# Side-chain swaps in a minibinder against a DUF6894 protein

The target was a DUF6894 domain-containing protein from Nitrobacteraceae. Its site spanned a helix, a strand and neighboring loops, with hydrophobic side chains set among several acidic ones.

Target sequence: MPKYHFEIVDDYRLEDPIGQELHDADQAMTVANDIAKQIATDVVSESARNVVVIDDSGTEVYQTPISCEGKA

The starting minibinder, 93 residues long: SLKERFLERLKEAAEEAKREGRRELKALDKDGNIWRFVITSEGDDLVFEVINPNGEVVLRAEVPKDERIVDDMLRTILAMAEIKFGMVFEPVN

The binder met this site mainly through its second helix and fourth strand. Each trial altered the best design so far. All structures were computer models, and their effects on binding were predicted, not measured.

## Trial 1: M73I+A79N

M73I+A79N left predicted binding essentially unchanged. In the binder's second helix, Met73 had rested on target Tyr12, whereas isoleucine only grazed Leu14. Asn79 gave up alanine's contact with target Ile39 but hydrogen-bonded to Gln38 and Asp42. Gains and losses may have canceled, and neither swap was kept.

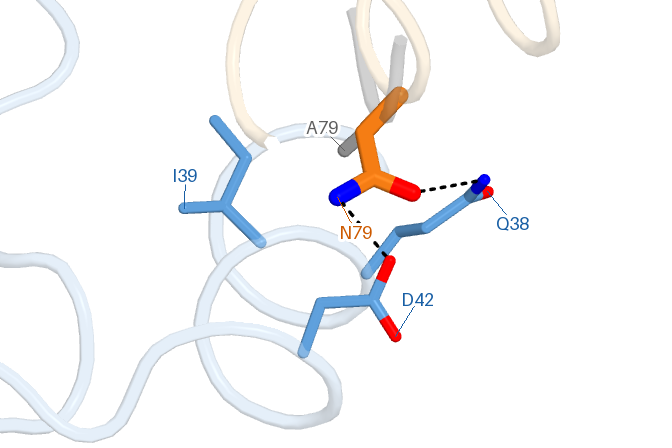
A79N near target Gln38, Ile39 and Asp42, with the old side chain gray, the new one orange and target residues blue. Here and below, any dashes link polar atoms that lie close in one sampled model; the text follows the consensus of the predictions, so the two can differ.

## Trial 2: K3L

Next to the starting design, the K3L variant was predicted to bind about equally well and was set aside. Lys3, in the binder's first helix, had formed a salt bridge with target Asp42. Leucine made no lasting contact, suggesting that the bridge contributed little.

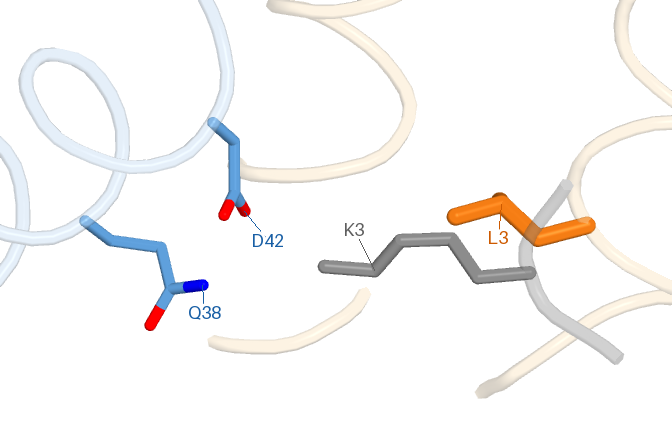
K3L with target Gln38 and Asp42.

## Trial 3: K3R+I77V

Computed affinity after K3R+I77V stood level with that of the start. Arg3 preserved the salt bridge to target Asp42, and the smaller Val77, in the second helix, still reached target Leu14. Both swaps conserved the original chemistry, and neither was retained.

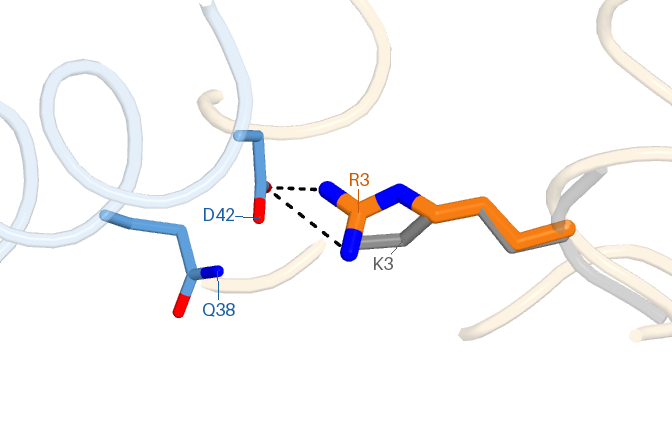
K3R with target Gln38 and Asp42.

## Trial 4: E62G+K84A

E62G+K84A made little difference to predicted binding and was dropped. In the fourth strand, Gly62 lost a backbone hydrogen bond to target Arg13. In the second helix, Ala84 lost lysine's salt bridge to target Asp16, hydrogen bond to Gln20 and contact with Ile35. New packing along the binder's strand may have compensated.

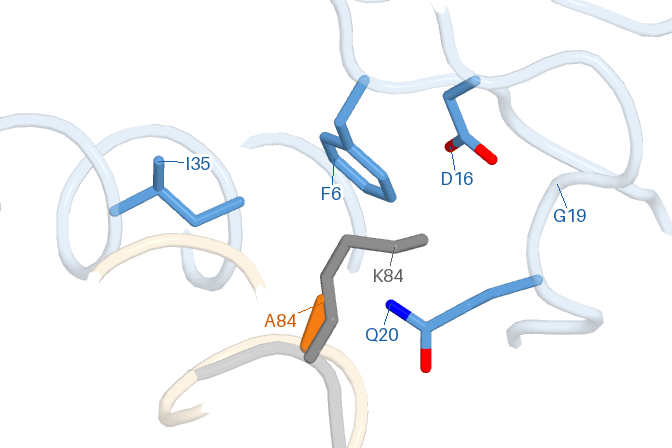
K84A with target Asp16, Gln20 and Ile35.

## Trial 5: E56K

The E56K variant was expected to bind as well as the start and was not kept. This binder loop residue lay against target Ile18 with either charge, plausibly because both side chains offer a hydrocarbon stem.

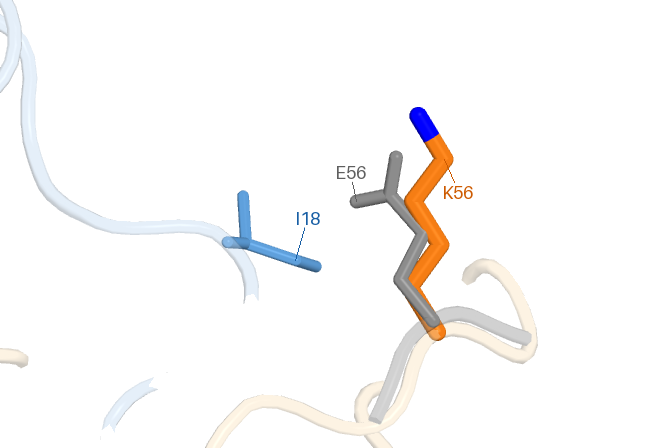
E56K beside target Ile18.

## Trial 6: K84M

Predicted affinity after K84M rose above that of the start, and the swap was carried forward. Methionine exchanged lysine's polar bonds to target Asp16 and Gln20 for packing, kept Ile35 and added Phe6. A flexible, uncharged chain probably suited those two hydrophobic neighbors better, since moving a charge out of water is costly.

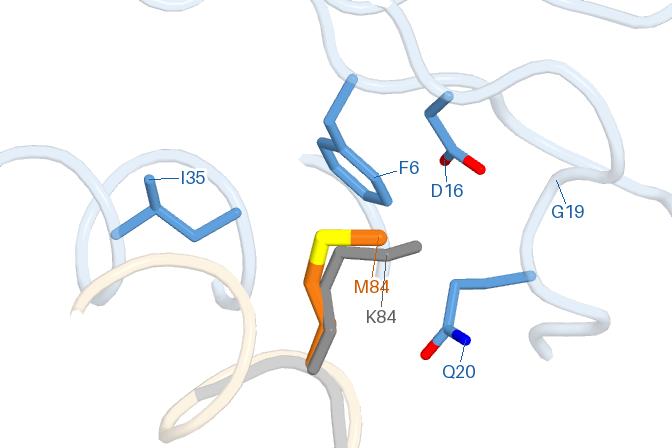
K84M with target Phe6, Asp16, Gln20 and Ile35.

## Trial 7: D72E+A79S

D72E+A79S strengthened predicted binding, and both second-helix swaps were kept. Asp72 had bonded to target Tyr12 and Arg49; the longer glutamate instead reached Val43 and hydrogen-bonded to Ser45, though it remained near the like-charged Asp10. Ser79 retained alanine's packing and added a hydrogen bond to target Asp42. Either swap, or both, could have supplied the gain.

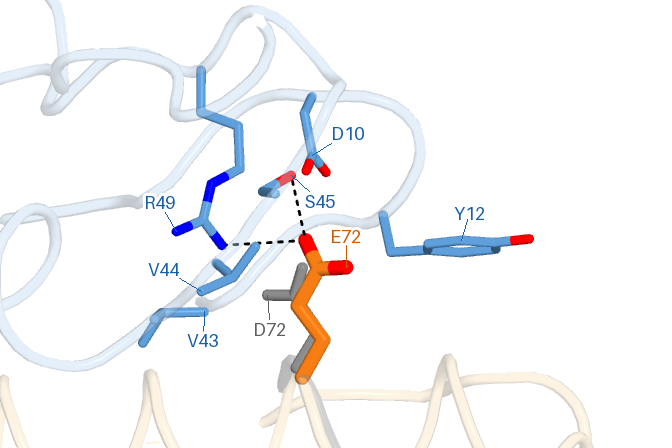
D72E with target Asp10, Tyr12, Val43, Ser45 and Arg49.

## Trial 8: M73K+I83V

Next to the best design so far, the M73K+I83V variant was predicted to bind far better, and it took over. Met73 had been touching target Leu14. Lysine instead formed a salt bridge with target Asp10, lay against Tyr12 and hydrogen-bonded to its backbone. Its charge may also have eased repulsion between binder Glu72 and target Asp10.

Farther along the helix, Val83 kept isoleucine's contacts with target Ile35 and Gln38 and added Asp34. The swaps arrived together, so neither can claim the improvement alone.

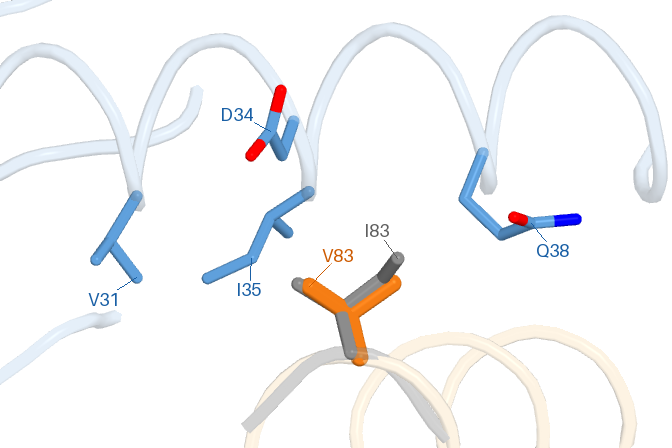
I83V with target Asp34, Ile35 and Gln38.

## Trial 9: R75V+S79Y

Computed affinity after R75V+S79Y fell far below that of the best design so far, and the pair was rejected. On the second helix, Val75 touched target Val43 as arginine had. Tyr79 still hydrogen-bonded to target Asp42 but left Ile39, and binder Lys3 lost its salt bridge. The ring may have been too bulky, although valine could have contributed.

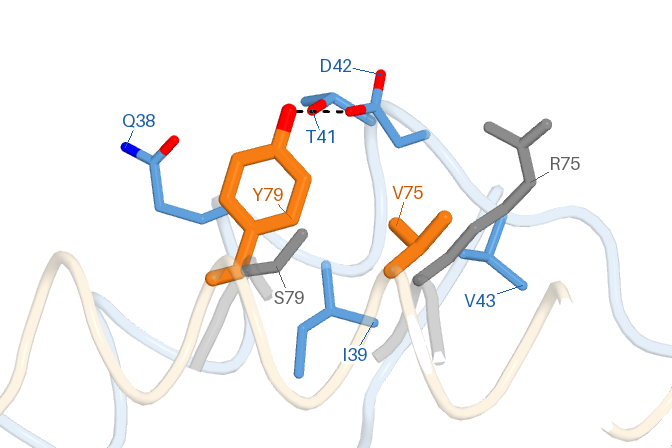
R75V+S79Y with target Gln38, Ile39, Asp42 and Val43.

## Trial 10: K3E

K3E weakened predicted binding and was discarded. The salt bridge to target Asp42 disappeared, but leucine had earlier removed it without penalty. The likelier cause was an added negative charge near an acidic surface.

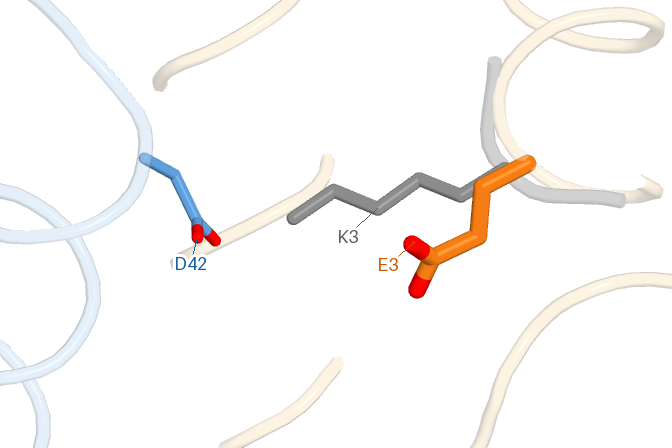
K3E with target Asp42.

## Trial 11: V83P+M84R

The V83P+M84R variant was predicted to bind about as well as the best design so far, which stayed in place. Pro83 lost target Asp34 and Ile35, keeping only Gln38. Arg84 preserved packing against target Phe6 and Ile35 while bonding to Asp16 and Gln20, perhaps offsetting a cost of proline.

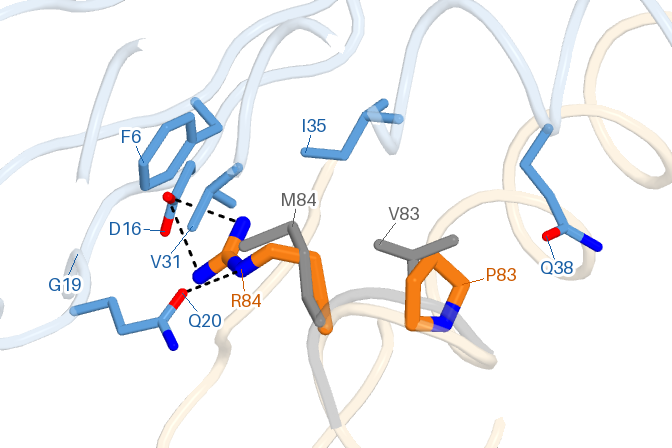
V83P+M84R with target Phe6, Asp16, Gln20, Ile35 and Gln38.

## Trial 12: V83M+F85Y

Modeled affinity after V83M+F85Y remained about level, and neither swap was adopted. Met83 covered the same target residues as valine. In the same helix, Tyr85 hydrogen-bonded to target Gln20, where phenylalanine had no stable contact. The extra bond brought no evident net benefit.

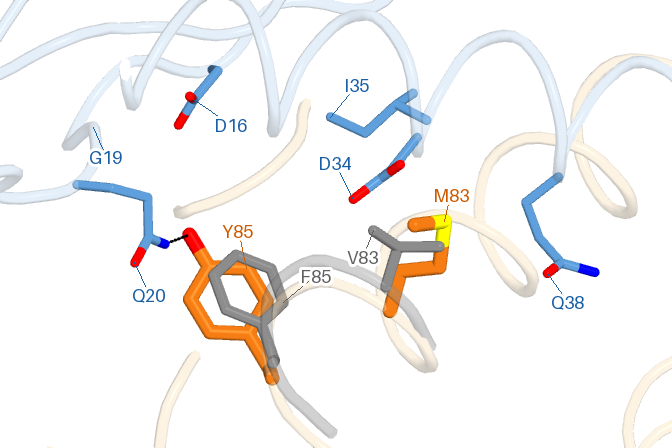
V83M+F85Y with target Gln20, Asp34, Ile35 and Gln38.

## Trial 13: R75H

R75H left predicted binding much the same and was passed over. Histidine maintained arginine's contact with target Val43 and added Asp42, suggesting that arginine's full positive charge was dispensable here.

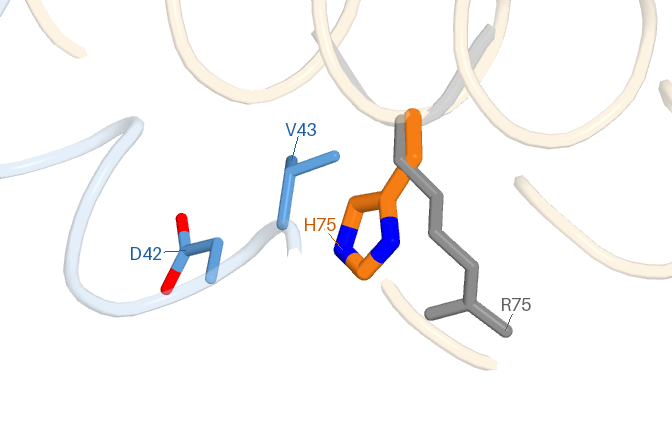
R75H beside target Asp42 and Val43.

## Trial 14: E42D+M84P

Compared with the best design so far, the E42D+M84P variant was expected to bind far worse and was rejected. Binder position 42, in the second strand, had no persistent target contact either way. Pro84 held target Ile35 but lost Phe6 and Gln20. Lost packing together with helix distortion is a plausible cause, though proline was not tested alone.

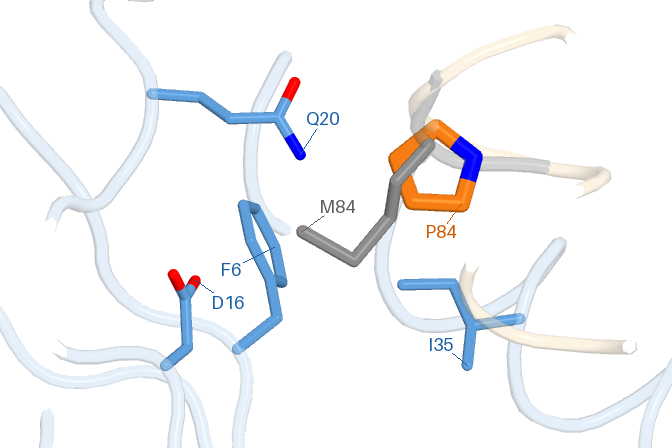
M84P with target Phe6, Gln20 and Ile35.

## Trial 15: F85V

Predicted affinity after F85V stood below that of the best design so far, so binder Phe85 stayed. Neither side chain consistently touched the target, leaving the loss unexplained by direct contacts. The ring might have supported the binder's own fold.

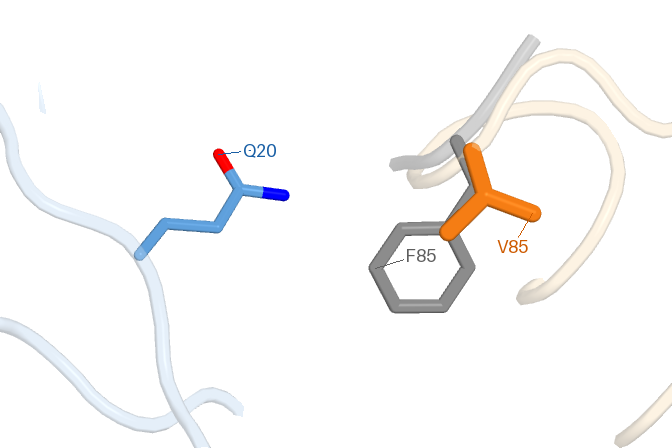
F85V with target Gln20.

## Trial 16: V57Y+T76F

V57Y+T76F greatly weakened predicted binding and was dropped. Binder loop position 57 only brushed target Pro17 and Ile18 before and after. In the second helix, Phe76 kept threonine's contacts with target Ile8 and Ile39 and extended to Val43 and Arg49. Despite touching more, the ring may have crowded the interface, though the pair leaves the cause uncertain.

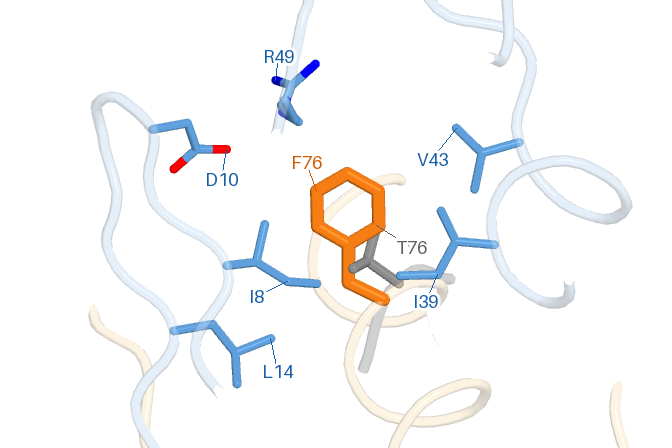
T76F with target Ile8, Ile39, Val43 and Arg49.

## Trial 17: M84W

Next to the best design so far, the M84W variant was predicted to bind worse, so methionine remained. Tryptophan retained target Phe6 and Gln20 but traded Ile35 for Val31, while binder Val83 lost target Asp34. The rigid ring probably fitted less well than a flexible chain.

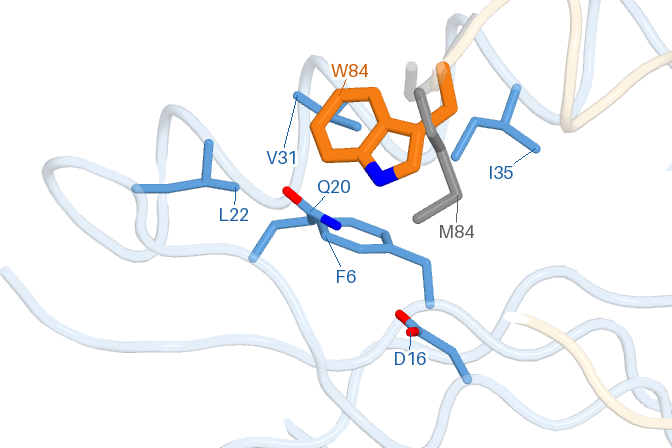
M84W with target Phe6, Gln20, Val31 and Ile35.

## Trial 18: R75K

Computed affinity after R75K roughly matched that of the best design so far, and arginine stayed. Lysine offered the same charge and the same contact with target Val43.

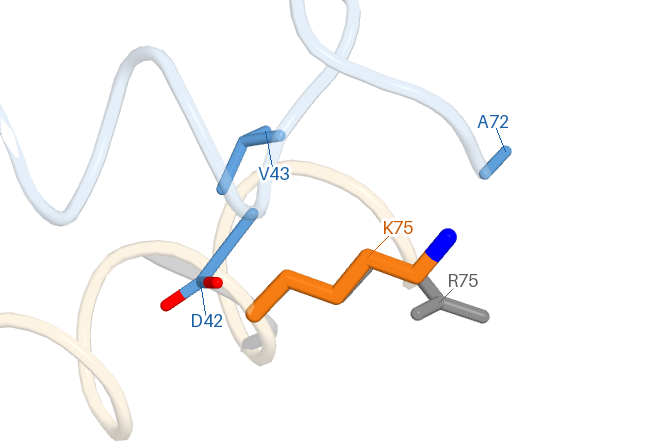
R75K beside target Asp42 and Val43.

## Trial 19: L59V+V83L

L59V+V83L had no clear effect on predicted binding and was not kept. In the fourth strand, Val59 touched target Leu14 where leucine had touched Asp16. Leu83 met target Asp34, Ile35 and Gln38 just as valine had, suggesting room for several aliphatic shapes.

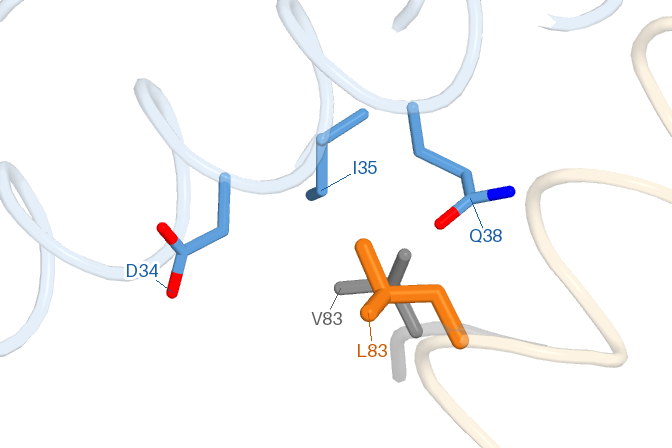
V83L with target Asp34, Ile35 and Gln38.

## The final design

The best design overall came from trial 8 and carried D72E+M73K+A79S+I83V+K84M. It was predicted to bind far better than the start, with a confidently modeled interface.

Final sequence: SLKERFLERLKEAAEEAKREGRRELKALDKDGNIWRFVITSEGDDLVFEVINPNGEVVLRAEVPKDERIVDEKLRTILSMAEVMFGMVFEPVN

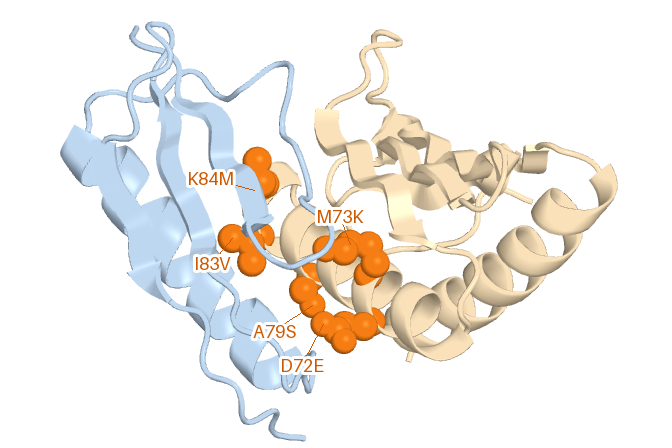
The final complex, with the target pale blue, the binder pale orange and side chains that differ from the start as orange spheres.

## What this target wants from a binder

The predictions favored a helix laying Thr76, Ile77, Met80, Val83 and Met84 across the target's hydrophobic Phe6, Ile8, Leu14, Ile35 and Ile39. Beside it, the binder's fourth strand followed the target loop from Tyr12 to Ile18. Flexible methionine at binder position 84 was the only gain traced to a single swap, while position 83 appeared to accept various aliphatic residues.

Around that core, the favored binder had Lys73 pairing with target Asp10, Glu72 reaching target Ser45 and a small Ser79 bonding to target Asp42, each introduced in a paired swap. Binder position 75 accepted arginine, lysine or histidine, and position 85 seemed to prefer an aromatic ring.

The predictions argued against glutamate at binder position 3, tryptophan at 84 and valine at 85. With less certainty, because other swaps accompanied them, they also disfavored large rings at 76 and 79 and proline at 84.